Scientist: The target is a Bacteroidota protein containing an NADH:ubiquinone oxidoreductase intermediate-associated protein 30 domain.

Target sequence: MVLFHSQNNSNLSQWQVLNDVVMGGRSQANFGVNNQGFAEFSGHVSLENNGGFSSVKYPLSPIDITNFNKLVIKIKGDNKRYQLRLKTNKLDAHSYITYFETSGLWQELEFLFADFYPTYRGRRLELPNFPGEQMEELGFMIANKKAQDFKLEIAQIRLL

Starting minibinder: MSQKDLIKLWKLVDKLGNLQFKVAVEKGFSDPSQAPPKEVNEIYKAIKEKDTKKVEKLIKKYNKGHPKKMKEQMEVAKEIFEIRKKE

How does the binder sit?

Colleague: Every structure and effect here comes from computer prediction, not measurement. The binder's first helix runs across the target's strands toward target Val22, Met23 and Arg121. The following loop meets target Tyr120 and Arg123, while helices 2 and 4 flank target Leu91.

Scientist: Binder Asp14, in helix 1, rests against target Leu18. How would D14F change the interaction?

Colleague: It would weaken it greatly, and the prediction finds no reliable pose. The ring may be too bulky, or the charge may matter near target Lys57.

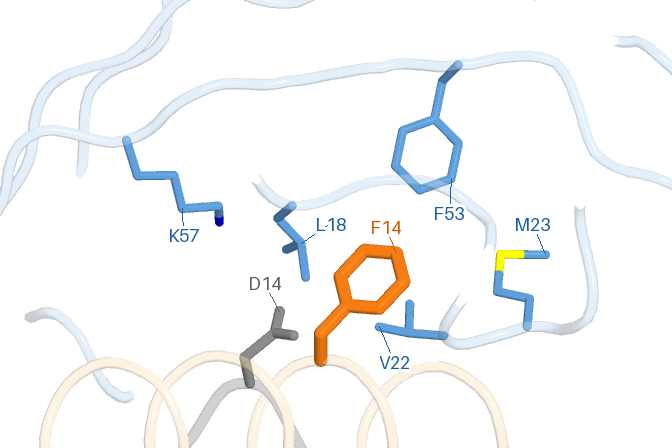
D14F near target Leu18 and Lys57, with the old side chain gray, the new one orange and target residues blue. Here and below, any dashes link polar atoms that lie close in one sampled model; the text goes by what most predictions agree on, which may be fewer bonds.

Scientist: Binder Gln3 touches target Gln14, and Ile47 in helix 2 touches target Leu91. Does Q3N with I47R improve recognition?

Colleague: No, predicted recognition is far worse, with no convincing placement. Arginine may put a charge against leucine, and asparagine favors helices less, but either could be responsible.

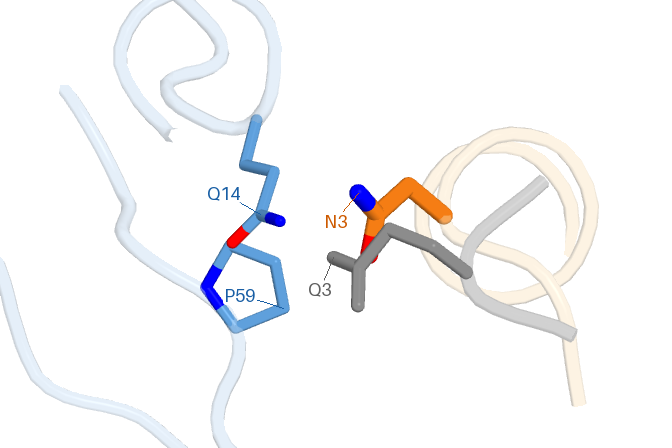
Q3N beside target Gln14 and Pro59.

Scientist: Does Q3M alone, at that same Gln14 contact, gain or lose affinity?

Colleague: It gains predicted affinity and becomes the current lead. Met3 still touches target Gln14, so contacts don't explain the gain. Perhaps a nonpolar, helix-friendly residue suits the start of helix 1.

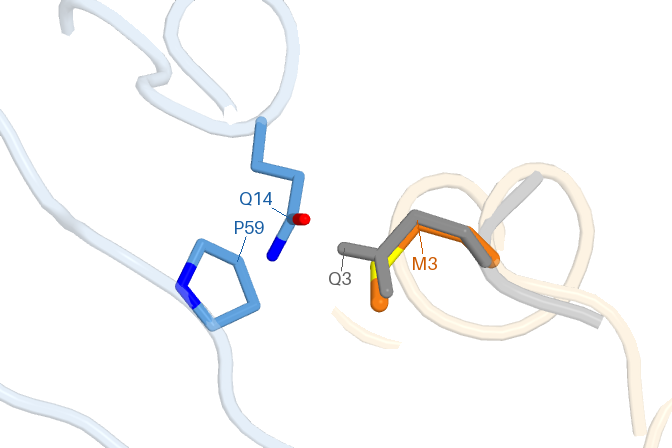
Q3M beside target Gln14 and Pro59.

Scientist: The binder's loop residue Ser33 has no consistent contact, while Tyr44 in helix 2 lies against target Leu91 and Ala93. What would S33K with Y44H do?

Colleague: They would strengthen the modelled interaction, and both carry forward. His44 keeps the Ala93 contact and hydrogen-bonds to Leu91's backbone, while Lys33 finds no steady partner. The smaller ring's new bond may explain the gain, though neither edit is isolated.

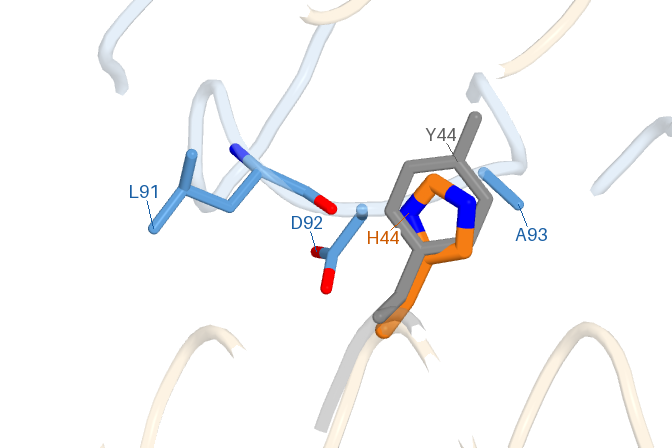
Y44H beside target Leu91, Asp92 and Ala93.

Scientist: Pro32, in the binder's loop, only grazes target Arg123. Does P32E improve recognition?

Colleague: No, predicted recognition worsens. Glu32 also just grazes the arginine, forming no salt bridge. The contacts leave the loss unexplained.

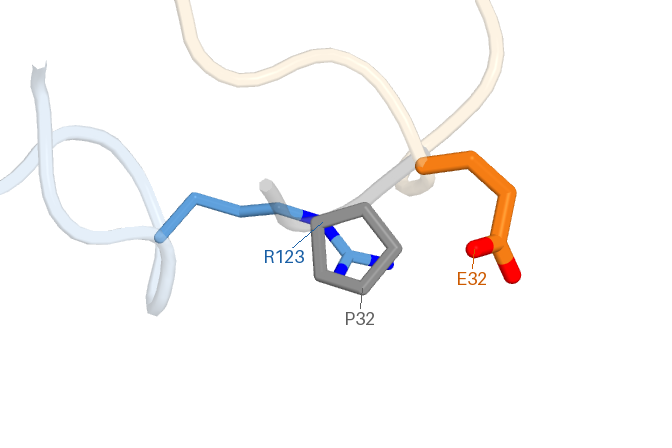
P32E beside target Arg123.

Scientist: Next come L9E, W10D and V40F. Binder Leu9 touches target Lys90 and Leu91. Trp10 covers target Gln16, Lys57 and Pro59 and hydrogen-bonds to Glu137, while Val40 in helix 2 meets target Tyr120. Is affinity gained or lost?

Colleague: Predicted affinity falls sharply, and no dependable pose remains. Two acids replace nonpolar packing, one near the acidic target Glu137, which is probably costly. Phe40 could also crowd the interface.

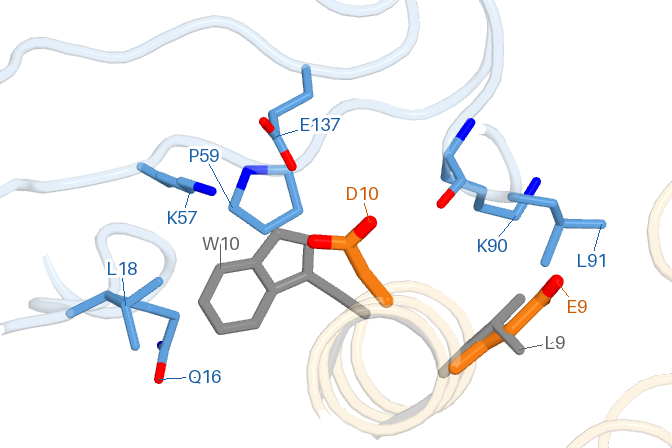
W10D and L9E laid onto the earlier design's pose, near target Lys57, Pro59, Lys90, Leu91 and Glu137.

Scientist: Binder Gly17 makes a backbone hydrogen bond to target Arg121, Phe21 touches target Met23 and Arg121, and Lys33 has no regular partner. How would G17Y, F21L and K33L change things?

Colleague: They would weaken predicted binding severely, leaving the placement uncertain. Glycine probably lets helix 1 approach closely where tyrosine cannot, though losing the Phe21 ring or Lys33 may contribute.

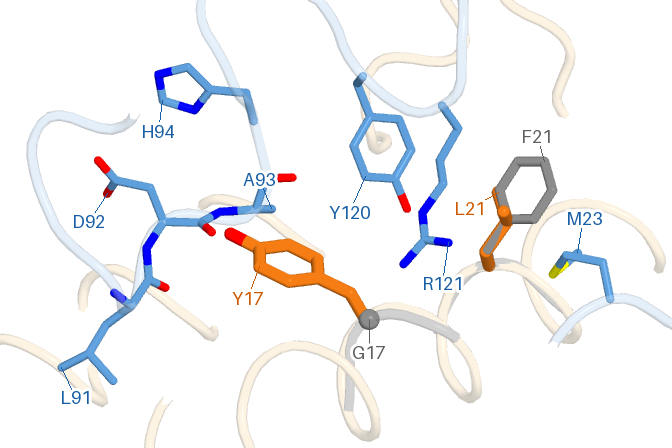
F21L and G17Y laid onto the earlier design's pose, near target Met23, Tyr120 and Arg121.

Scientist: Binder Lys48, in helix 2, touches target Asn89 and Leu91 and forms a salt bridge with Asp92. Does K48R improve recognition?

Colleague: No, modelled recognition declines. Arg48 keeps Asn89 and the salt bridge but loses Leu91, even as binder Glu87 pairs with target Lys90. Lysine's slimmer chain may fit better against the leucine.

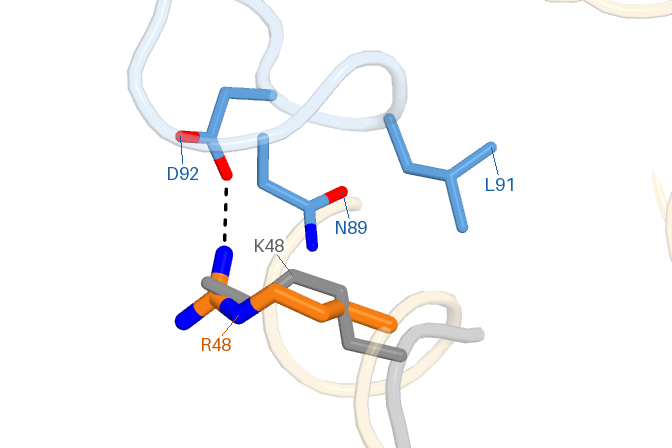
K48R beside target Asn89, Leu91 and Asp92.

Scientist: Binder Leu9 lies against target Lys90 and Leu91, and the loop's Gln34 brushes target Arg123. Does L9I with Q34G gain or lose affinity?

Colleague: It gains in the prediction and becomes the current lead. Ile9 retains only Lys90, and Gly34 still brushes Arg123. No added contact accounts for it, though glycine might relax the loop.

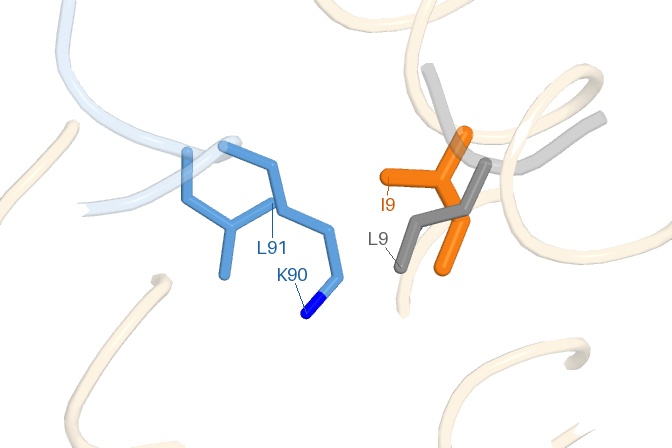
L9I beside target Lys90 and Leu91.

Scientist: What would I7M, P36L and V40R do? Binder Ile7 lightly touches target Gln14, Gln16 and Pro59. Pro36 sits against target Tyr120 and Leu125, and Val40 skims target Ala93 and Tyr120.

Colleague: They would weaken the computed interaction greatly, with no trustworthy pose. Proline may hold the loop against that nonpolar patch, and arginine may be too large nearby, but the effects can't be separated.

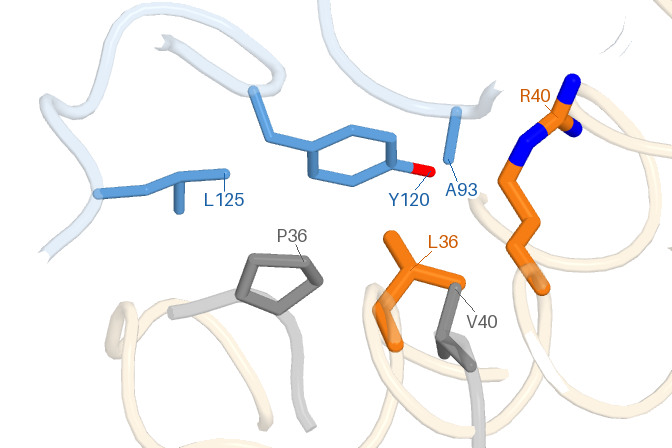
V40R and P36L near target Ala93, Tyr120 and Leu125.

Scientist: Binder Trp10 now touches target Pro59, Lys90, Glu136 and Glu137, hydrogen-bonding to the last. Glu26 has no steady contact, and Ile47 touches target Leu91. Do W10V, E26A and I47L improve recognition?

Colleague: Yes, predicted recognition improves, and all three join the current lead. Val10 rests on target Lys57 and Pro59, Ala26 stays unengaged, and Leu47 only skims Leu91. Binder Met1 and Glu87 gain contact with target Lys90, and binder Lys22 with target Met23. A smaller nonpolar residue at position 10 may let the helix settle differently, though it shares the credit.

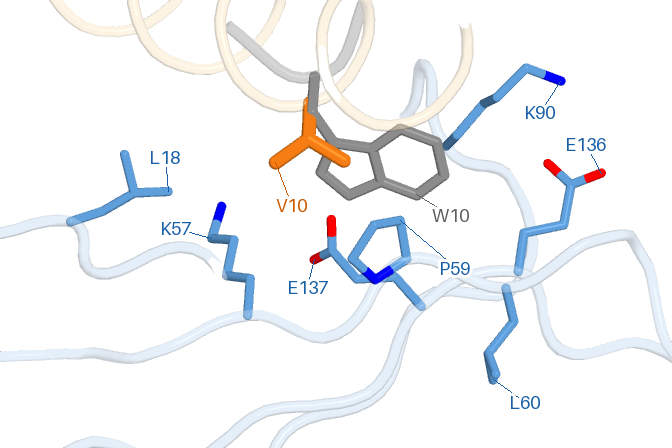
W10V near target Lys57, Pro59, Lys90 and Glu137.

Scientist: Binder Val13 touches target Leu91. Asn18 touches target Val22 and Met23 and hydrogen-bonds to Arg121, while Val40 skims target Ala93 and Tyr120. Do V13L, N18W and V40Q raise or lower affinity?

Colleague: They lower predicted affinity substantially. Leu13 adds target Lys90, Trp18 keeps its neighbors without the hydrogen bond, and Gln40 packs more closely and hydrogen-bonds to Tyr120. Elsewhere, binder Leu6 and Asp14 gain contacts while Met1, Val10 and Lys22 lose some. The extra bulk may shift helix 1.

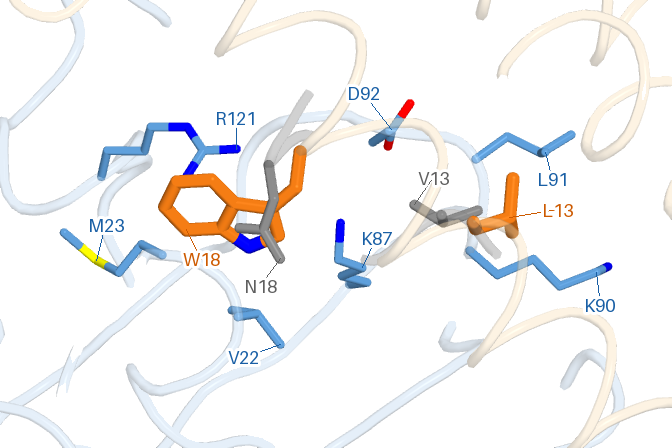
N18W and V13L near target Val22, Met23, Leu91 and Arg121.

Scientist: Binder Leu6 touches target Lys90, and the loop's Phe29 touches target Tyr120. How would L6E with F29H change the interaction?

Colleague: It likely wouldn't change in predicted strength, so the current lead stays. Glu6 adds a salt bridge with Lys90, but His29 leaves Tyr120 and binder Met1 leaves Lys90. These may cancel.

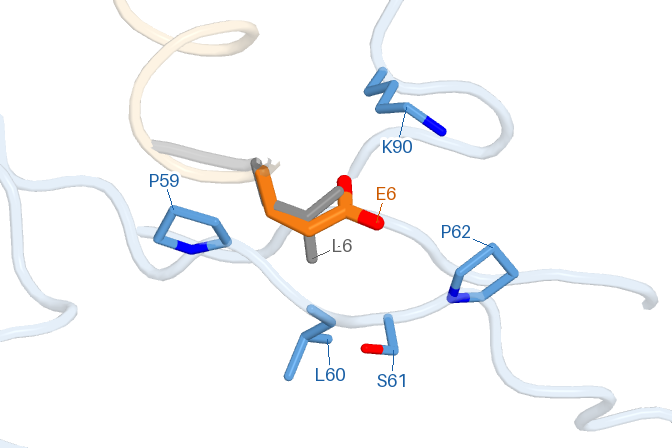
L6E near target Pro59, Leu60 and Lys90.

Scientist: Binder Asp31 grazes target Arg123, and Pro32 grazes target Arg121 and Arg123. Does D31S with P32K improve recognition?

Colleague: No, predicted recognition is about the same, and neither is kept. Both new residues barely reach Arg123, so these side chains probably contribute little directly, and proline isn't essential here.

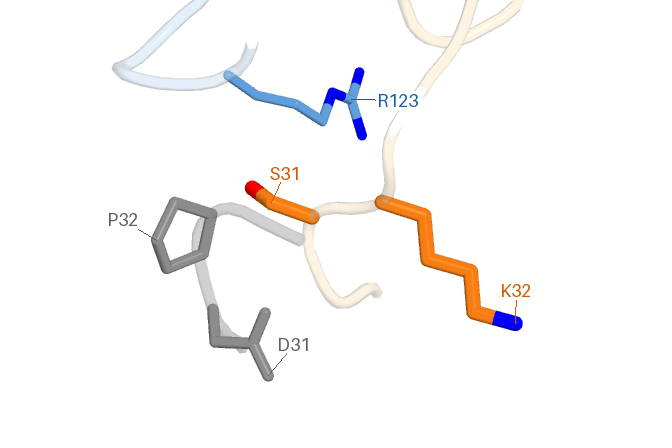
P32K and D31S near target Arg123, with the old binder laid onto the new pose.

Scientist: Binder Lys11 brushes target Gln16, while Asn18 touches target Val22 and Met23 and bonds to Arg121. Does K11H with N18V gain or lose affinity?

Colleague: Neither, by prediction, so the current lead stands. His11 packs against Gln16 and hydrogen-bonds to it, while Val18 keeps Val22 and Met23 but loses Arg121. Binder Asp14 pairs with target Lys57, and binder Val10 and Lys22 each lose a contact. Gains may offset losses.

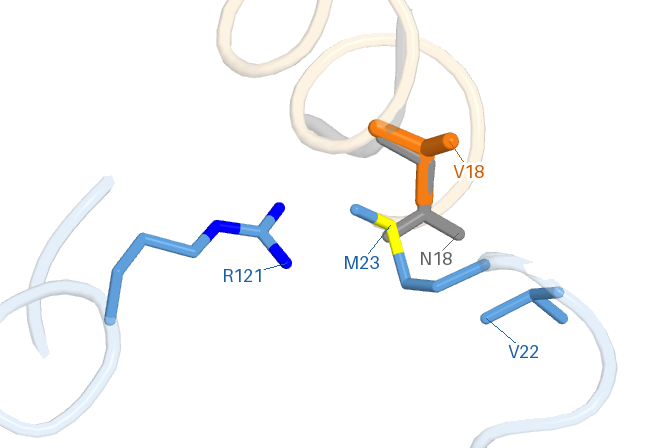
N18V beside target Val22, Met23 and Arg121.

Scientist: Binder Met3 touches target Gln14. What would M3A do?

Colleague: It likely wouldn't alter modelled binding, and Met3 stays. Ala3 still touches Gln14, and binder Leu6 picks up target Pro59 and Leu60. Methionine's length seems unnecessary, which fits a preference for nonpolar helix formers.

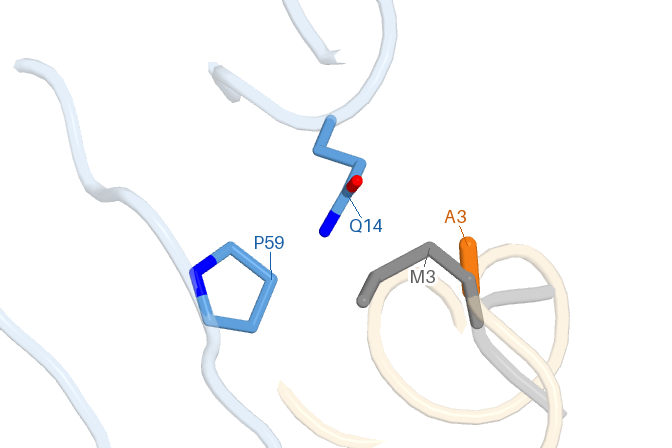
M3A beside target Gln14 and Pro59.

Scientist: Which design is best overall?

Colleague: The one carrying Q3M, L9I, W10V, E26A, S33K, Q34G, Y44H and I47L. It is predicted to bind far better than the start, with a confidently modelled interface.

Final sequence: MSMKDLIKIVKLVDKLGNLQFKVAVAKGFSDPKGAPPKEVNEIHKALKEKDTKKVEKLIKKYNKGHPKKMKEQMEVAKEIFEIRKKE

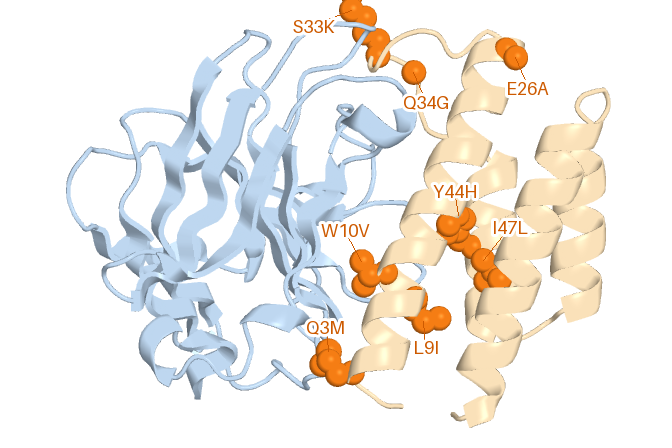
The whole final complex, with the target pale blue, the binder pale orange and side chains that differ from the start as orange spheres.

Scientist: What does this target want from a binder?

Colleague: The predictions favor a close-fitting helix 1. That means methionine or alanine at binder position 3, compact nonpolar residues at 9, 10 and 13 against target Lys90, Pro59 and Leu91, and Asp14 beside target Leu18. Binder Gly17, a modest side chain at 18 and Phe21 face target Arg121, with Pro36 against target Tyr120 and Leu125. Around target Leu91, they favor binder His44 bonding to the backbone, a nonpolar residue at 47, and Lys48 paired with target Asp92.

They disfavor binder Phe14, Glu32 and Arg48. They also warn against acids at 9 and 10, a charge at 47, and added bulk at 13, 17, 18 and 40, although that evidence comes only from combined edits.